An arginine, lying on a strand beside a run of hydrophobic side chains, is the most distinctive residue of this site on ketohydroxyglutarate aldolase from Actinomycetes. The binder is a nanobody, numbered sequentially along its chain. Nothing here has been measured: both the structures and the effects of substitutions are computed predictions.

The target sequence, possibly a single domain of the enzyme: MTSPGERPVGWIVTVDEERTARLDEVVAELQAAGLRVNRVLTSLGMVHGRATEEQLEALRSVDGVVSVDREQEHRISPPDAEVQ

The starting nanobody: DVQLVESGGGSVQAGGSLRLSCAASGKIYDGDMVGWFRQAPGKEREGVAAGNLEYGVTYYADSVKGRFTVSLDNAENTVYLQMNSLKPEDTALYYCAAATYPIDSLGYLRLYQYWGQGTQVTVSS

Modelled complex:
């Protein structure tokens, strides 16, 4: 049995609007906390990335972070079976 | 780690064309953001053109739209800036820059992690 905290999953990090002038500093701290950044949405003040659930509290503790929410994965499997 | 080296700068008369090249010494991945920035004497560095290489999404400064085109040669690991219809106000030191993630705008310079040394473009009237 694999514990929920051992696999990287997707997260959406929302950054305080007042901190978006220094979004680069927030992104750097998120990376130091273990987030593998996939995309930076400057217009929305959001950072998408992957991290383990064990890293979640470290991500939430980064100065300027308002929330860290799990990203929903959405897949369409081909008709012939794939291991899911 | 990526190292970026610009080339292709020079002097040209107004109305002319130049093609800048940015050679990368590391792999440029599908998710990377690559762009061109410039700094004229006495002015702040500004975004010129940038894009994510795989998705084909590109951003251009209004002052260069229709005149400049950014493109990538994956086989040569090189990013190009084709500059047509050059004007004296395009005179600047041009920098290539990259980030290891897509960015949804042109002008957030601090998010770019790797920078070249710059190549000078001078446009005379």
């Amino acid at each position: 049995m694999t514990s929920p905290g051992e696999r990287p999953v997707g997260w959406i990090v929302t950054v305080d609007e007042e901190r978006t002038a220094r979004l680069d500093e927030v992104v750097a701290e998120l990376q130091a906390a273990g987030l593998r950044v996939n995309r930076v949405l400057t217009s929305l003040g959001m950072v998408h990335g992957r991290a383990t659930e064990e890293q979640l509290e470290a991500l939430r503790s980064v100065d300027g972070v308002v929330s860290v929410d799990r990203e929903q994965e959405h897949r369409i499997s081909p008709p012939d079976a794939e291991v899911q | 780690d990526v190292q970026l080296v610009e080339s292709g700068g020079g002097s040209v008369q107004a109305g002319g064309s130049l093609r800048l090249s940015c050679a990368a010494s590391g792999k440029i991945y599908d998710g990377d953001m690559v762009g061109w920035f410039r700094q004229a004497p006495g002015k702040e560095r500004e975004g010129v053109a940038a894009g994510n290489l795989e998705y084909g999404v590109t951003y251009y400064a209004d002052s260069v739209k229709g005149r400049f085109t950014v493109s990538l040669d994956n086989a040569e690991n090189t990013v190009y800036l084709q500059m047509n219809s050059l004007k004296p106000e395009d005179t600047a030191l041009y920098y290539c820059a990259a980030a290891t993630y897509p960015i949804d705008s042109l002008g957030y310079l601090r998010l770019y992690q790797y920078w070249g040394q710059g190549t000078q473009v001078t446009v005379s009237s």

The site combines that strand (target V37 to L41, with the arginine at 39), the T42–S43 loop after it, and a neighbouring stretch, mostly helical, from T20 to Q31. The nanobody meets it with CDR3. Each mutant is built on the current lead, initially the starting design, and compared with it.

Is predicted binding enhanced by Y108R, in CDR3?

Result: No, it is greatly diminished. The tyrosine packs against target L23 and T42 and hydrogen bonds to the backbone of T20. With arginine, the nanobody has no reliable pose, so there are no new contacts to inspect. Losing the ring's packing may contribute.

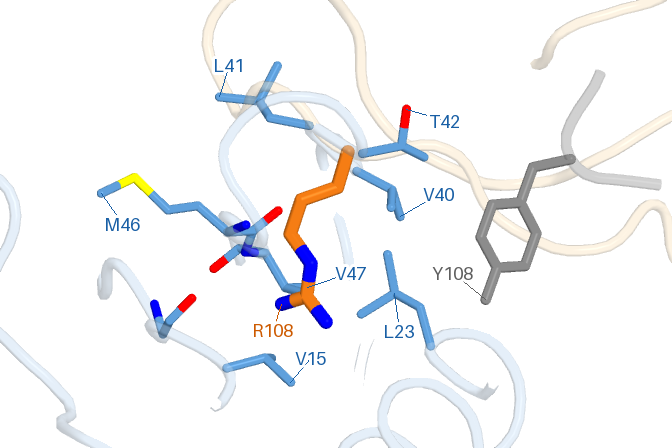
Y108R overlaid on the lead's pose near target L23, V40, L41 and T42, with the old side chain gray, the new one orange and target residues blue. Throughout, dashed lines are the polar contacts of just the one model drawn; the text follows the consensus of the predictions, so the two can differ.

Does L53R/P102Y improve modelled binding over the current lead?

Result: No, it declines sharply, and the model cannot place the nanobody with confidence. L53, in CDR2, has no stable contact with the target, while P102, in CDR3, rests on target R39 and makes a backbone hydrogen bond with V40. That makes P102Y the likelier cause, though the pair cannot settle it.

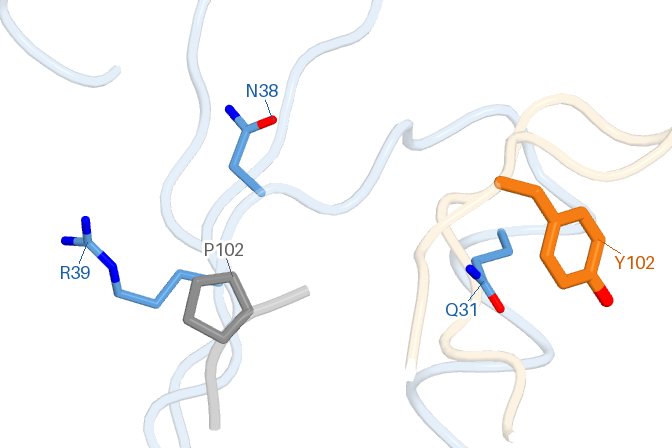
P102Y overlaid on the lead's pose, near target Q31, N38 and R39.

Is S105I, in CDR3, likely to harm binding?

Result: Yes, it is predicted to be harmful. The serine hydrogen bonds to target T42, whereas isoleucine only packs against it. Hydrophobic contact seems a poor exchange for a polar bond at this loop.

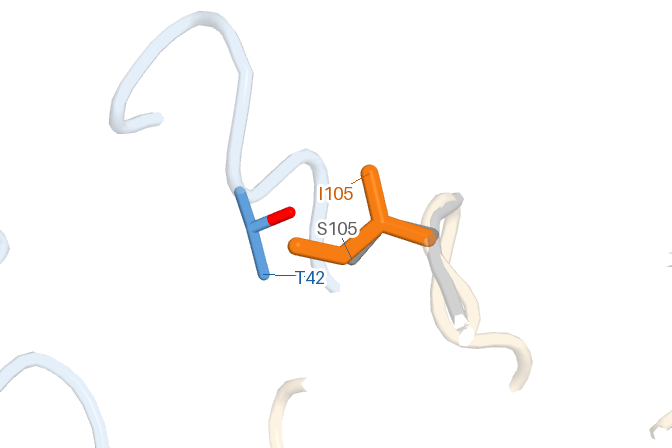
S105I beside target T42.

Does Y108K enhance predicted binding?

Result: No, it is essentially unaltered, and the lead stays. Lysine gives up the tyrosine's contacts with target T20, L23 and T42, but hydrogen bonds to the backbone of A21 and packs on D24. Elsewhere, binder R110 gains a salt bridge with target E25, and binder Y101 loses touch with V27. Gains and losses appear to cancel, so the ring is not indispensable. The contacts do not explain why arginine fares so much worse.

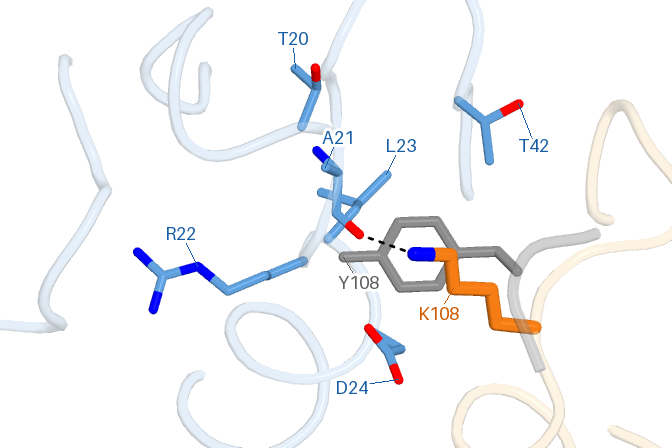
Y108K among target T20, A21, R22, L23, D24 and T42.

Compared with the current lead, does Y101W improve computed binding?

Result: No, it falls steeply. In CDR3, Y101 lies on a hydrophobic patch formed by target V27, V37 and V40, where helix meets strand. Tryptophan yields no dependable pose, perhaps because its larger ring does not fit there.

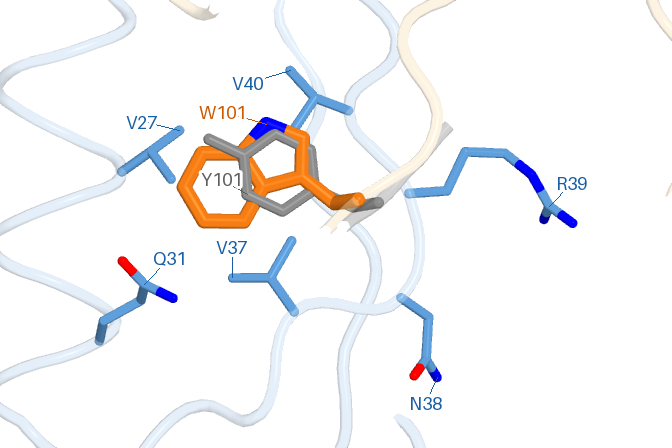
Y101W near target V27, V37 and V40.

Is D104L, also in CDR3, likely to be harmful?

Result: Yes, the prediction is that it does severe harm, leaving no convincing complex. The aspartate hydrogen bonds to both the side chains and the backbone of target T42 and S43. It also packs on L41 and pairs its backbone with V40. Leucine has a similar shape, but its side chain cannot hydrogen bond, which probably costs the nanobody an anchor.

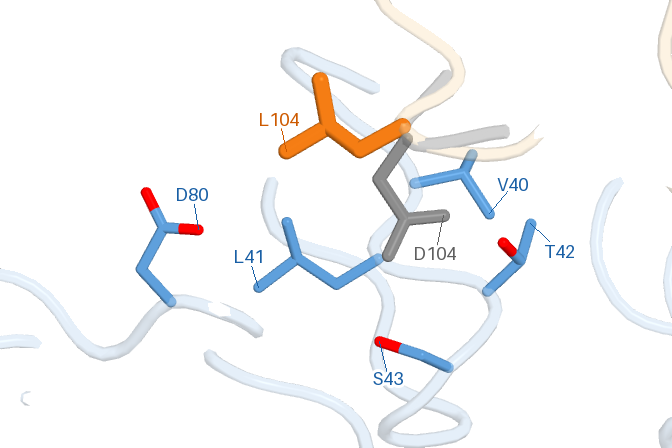
D104L beside target V40, L41, T42 and S43.

Is predicted binding enhanced by E54L/P102Y?

Result: No, it is heavily diminished, again without a trustworthy pose. E54, in CDR2, makes no lasting contact with the target, while the proline sits against target R39. Both pairs containing P102Y fare badly, which adds to the suspicion without testing the tyrosine alone.

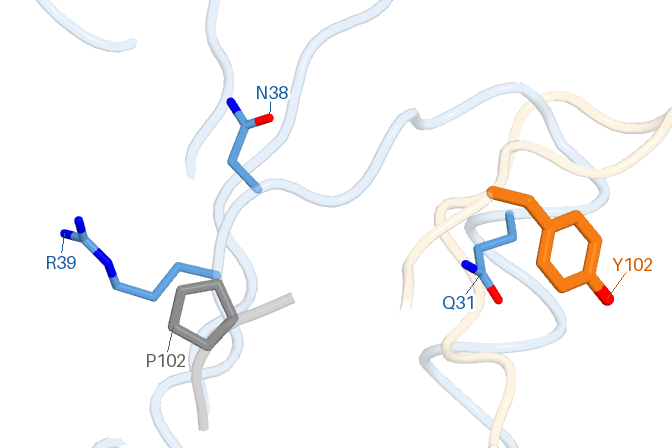
P102Y from this pair, overlaid on the lead's pose near target Q31, N38 and R39.

Does Y101Q give better modelled binding than the current lead?

Result: No, it declines greatly, and the nanobody's placement becomes uncertain. Glutamine is polar and flexible, and presumably cannot cover target V27, V37 and V40 as the tyrosine ring does. Together with the tryptophan mutant, this suggests that both shape and hydrophobic surface matter.

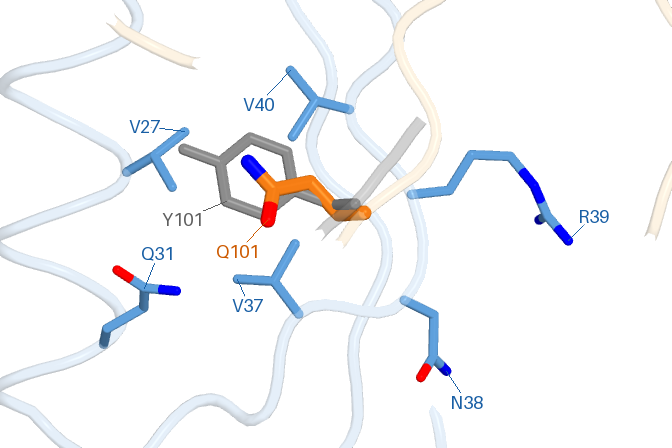
Y101Q near target V27, V37 and V40.

Is Y108R/L111M, a CDR3 pair, likely to harm binding?

Result: Yes, it is expected to be very harmful, and no clear pose emerges. Besides replacing the tyrosine, it changes a leucine nestled against target L23, D24, V27 and V40. Y108R alone already loses the pose, so we learn little about methionine except that it brings no rescue.

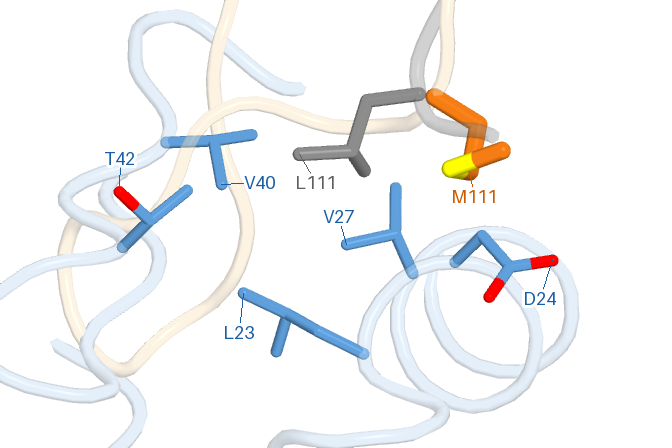
L111M overlaid on the lead's pose, among target L23, D24, V27, V40 and T42.

Does L53R/E54L enhance predicted binding?

Result: Yes, it is enhanced, and this mutant becomes the current lead. Neither CDR2 position holds a steady contact with the target before or after. Binder Y108 gains packing on target A21, but the contacts do not really explain the improvement, and neither substitution can claim it alone. Their success together does point further toward P102Y as the problem in the earlier pairs.

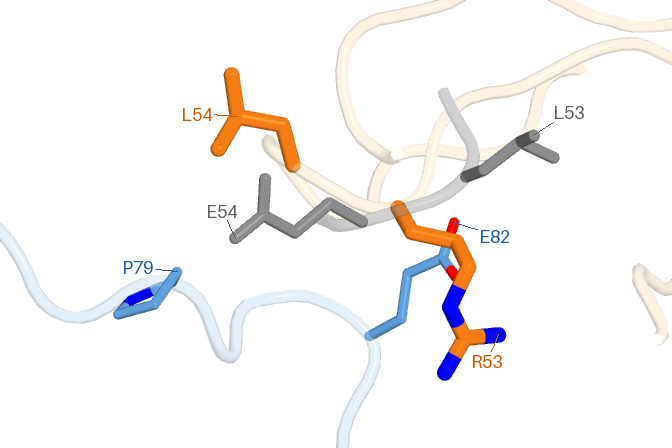
L53R/E54L with target P79 and E82, the previous binder overlaid on the new pose.

Against the current lead, does P102V improve computed binding?

Result: Yes, it improves greatly, and P102V is carried forward. Valine keeps the packing on target R39 and the backbone bond with V40, and adds a backbone hydrogen bond with N38. Proline has no amide hydrogen to donate, so replacing it plausibly lets CDR3 pair more fully with the target's strand. Tyrosine also has that hydrogen, so the side chain probably matters too. Meanwhile, binder Y101 gains contact with N38, and Y108 loses its packing on A21.

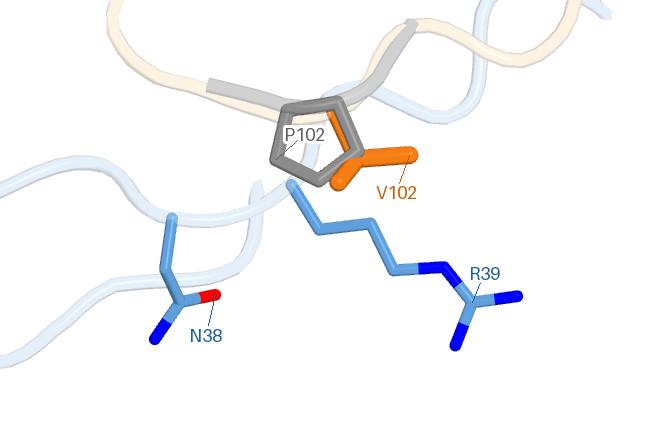
P102V alongside target N38 and R39.

Is V102F likely to be harmful?

Result: No, it is predicted to be beneficial, and it joins the lead. Phenylalanine preserves the backbone bonds with target N38 and V40 and reaches beyond R39 to pack on L41. The broader hydrophobic contact seems to outweigh the loss of binder S105's hydrogen bond to T42. An aromatic ring clearly fits here in the model, so bulk alone would not account for the P102Y pairs, whose collapse remains unexplained.

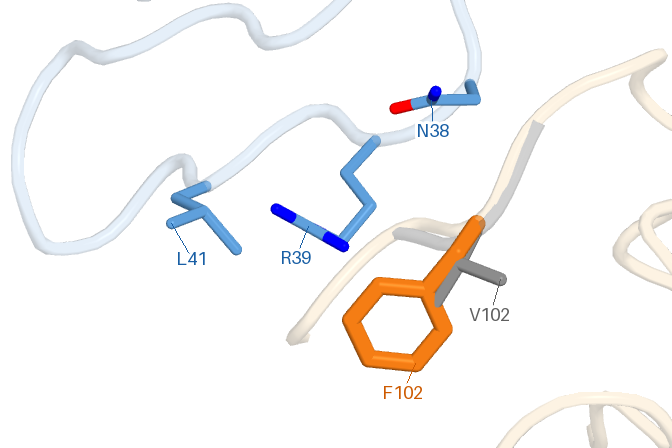
V102F with target N38, R39 and L41.

Is predicted binding enhanced by F102D/D104L?

Result: No, it is diminished. D102 keeps the backbone pairing and forms a salt bridge with target R39, but no longer touches L41. L104 packs on R39 and L41 and keeps backbone bonds to V40 and T42, while losing the aspartate's side-chain bonds to T42 and S43. Binder S105 now rests against T42. The pose survives D104L in this setting, but the salt bridge apparently cannot cover the losses, which cannot be divided between the substitutions.

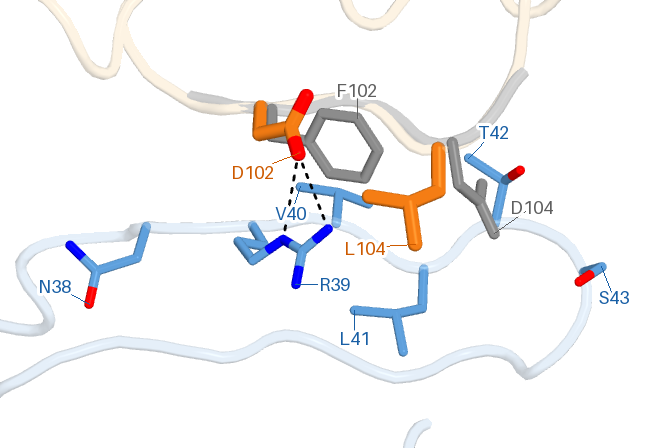
F102D/D104L along target N38, R39, V40, L41, T42 and S43.

Does I103S/Q113W, in CDR3, improve on the current lead's modelled binding?

Result: No, it drops sharply, and the model finds no secure pose. I103 only grazes target V40 and T42, and Q113 just brushes Q31. Such light contacts do not explain the drop. One or both residues may help to shape CDR3 itself.

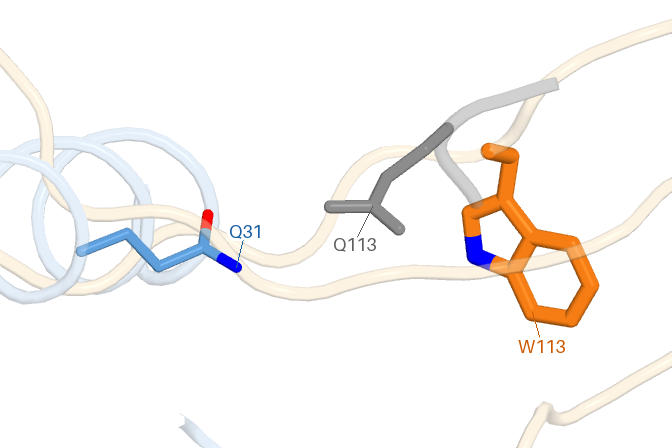
Q113W overlaid on the lead's pose, near target Q31.

Is Y101H likely to harm binding?

Result: Yes, it is expected to be harmful. Histidine retains the tyrosine's packing on target V37, N38 and V40 but loses V27. The smaller, more polar ring seems to cover the strand without reaching across to the helix.

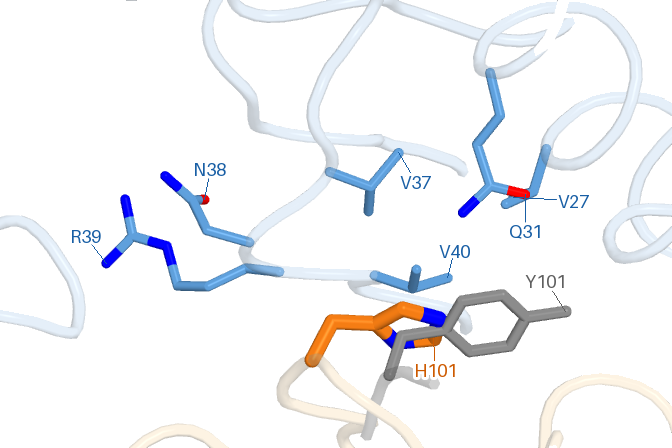
Y101H near target V27, V37, N38 and V40.

Does Y55F, in CDR2, enhance predicted binding?

Result: No, it is essentially unaltered, so the tyrosine stays. Either ring packs against target R39, which suggests that the hydroxyl contributes little.

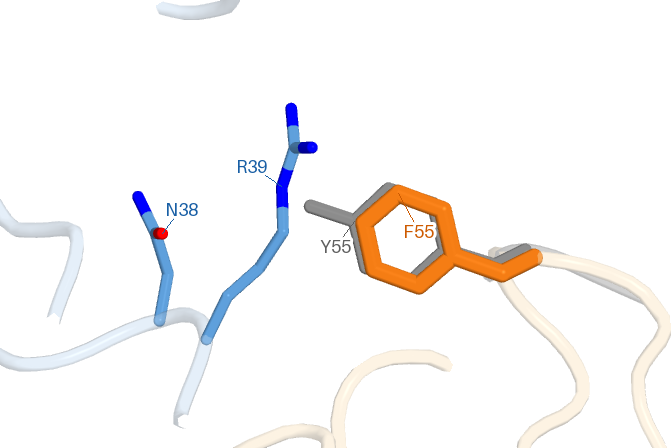
Y55F beside target N38 and R39.

The best design overall carries L53R/E54L/P102F. It has a confidently modelled interface and is predicted to bind far better than the starting nanobody.

Its sequence: DVQLVESGGGSVQAGGSLRLSCAASGKIYDGDMVGWFRQAPGKEREGVAAGNRLYGVTYYADSVKGRFTVSLDNAENTVYLQMNSLKPEDTALYYCAAATYFIDSLGYLRLYQYWGQGTQVTVSS

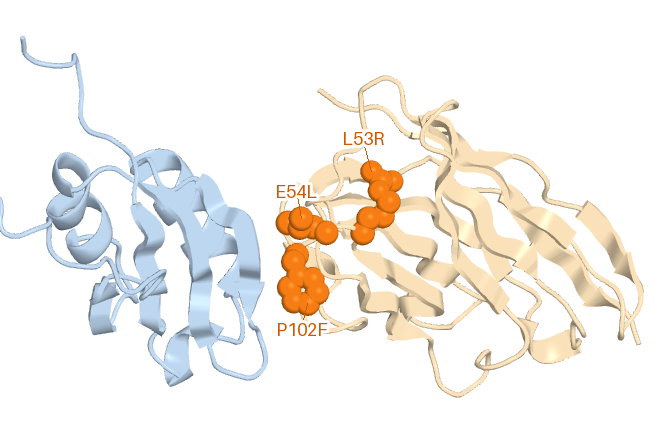
The final complex, with the target pale blue, the nanobody pale orange and the side chains that differ from the start as orange spheres.

What does this target want? The predictions favor a CDR3 that pairs its backbone with target N38 and V40. At binder position 102, that means a free amide hydrogen and a hydrophobic side chain, with phenylalanine, spanning target R39 and L41, the best of those tried. On either side, they favor tyrosine at 101 over the target's valine patch and aspartate at 104 to hydrogen bond with the T42–S43 loop.

Binder Y108, R110 and L111 cover the target's helical side, with lysine a comparable option at 108 in the starting design. In CDR2, tyrosine or phenylalanine at 55 serves against target R39, and the R53/L54 pair helps for reasons the contacts leave open.

The predictions argue against tryptophan, glutamine or histidine at 101, leucine at 104, isoleucine at 105 and arginine at 108. They also disfavor I103S/Q113W and the pairs containing P102Y. Tempting as the target's arginine looks, the mutant that forms a salt bridge with it from position 102 trails the lead that packs a ring against it.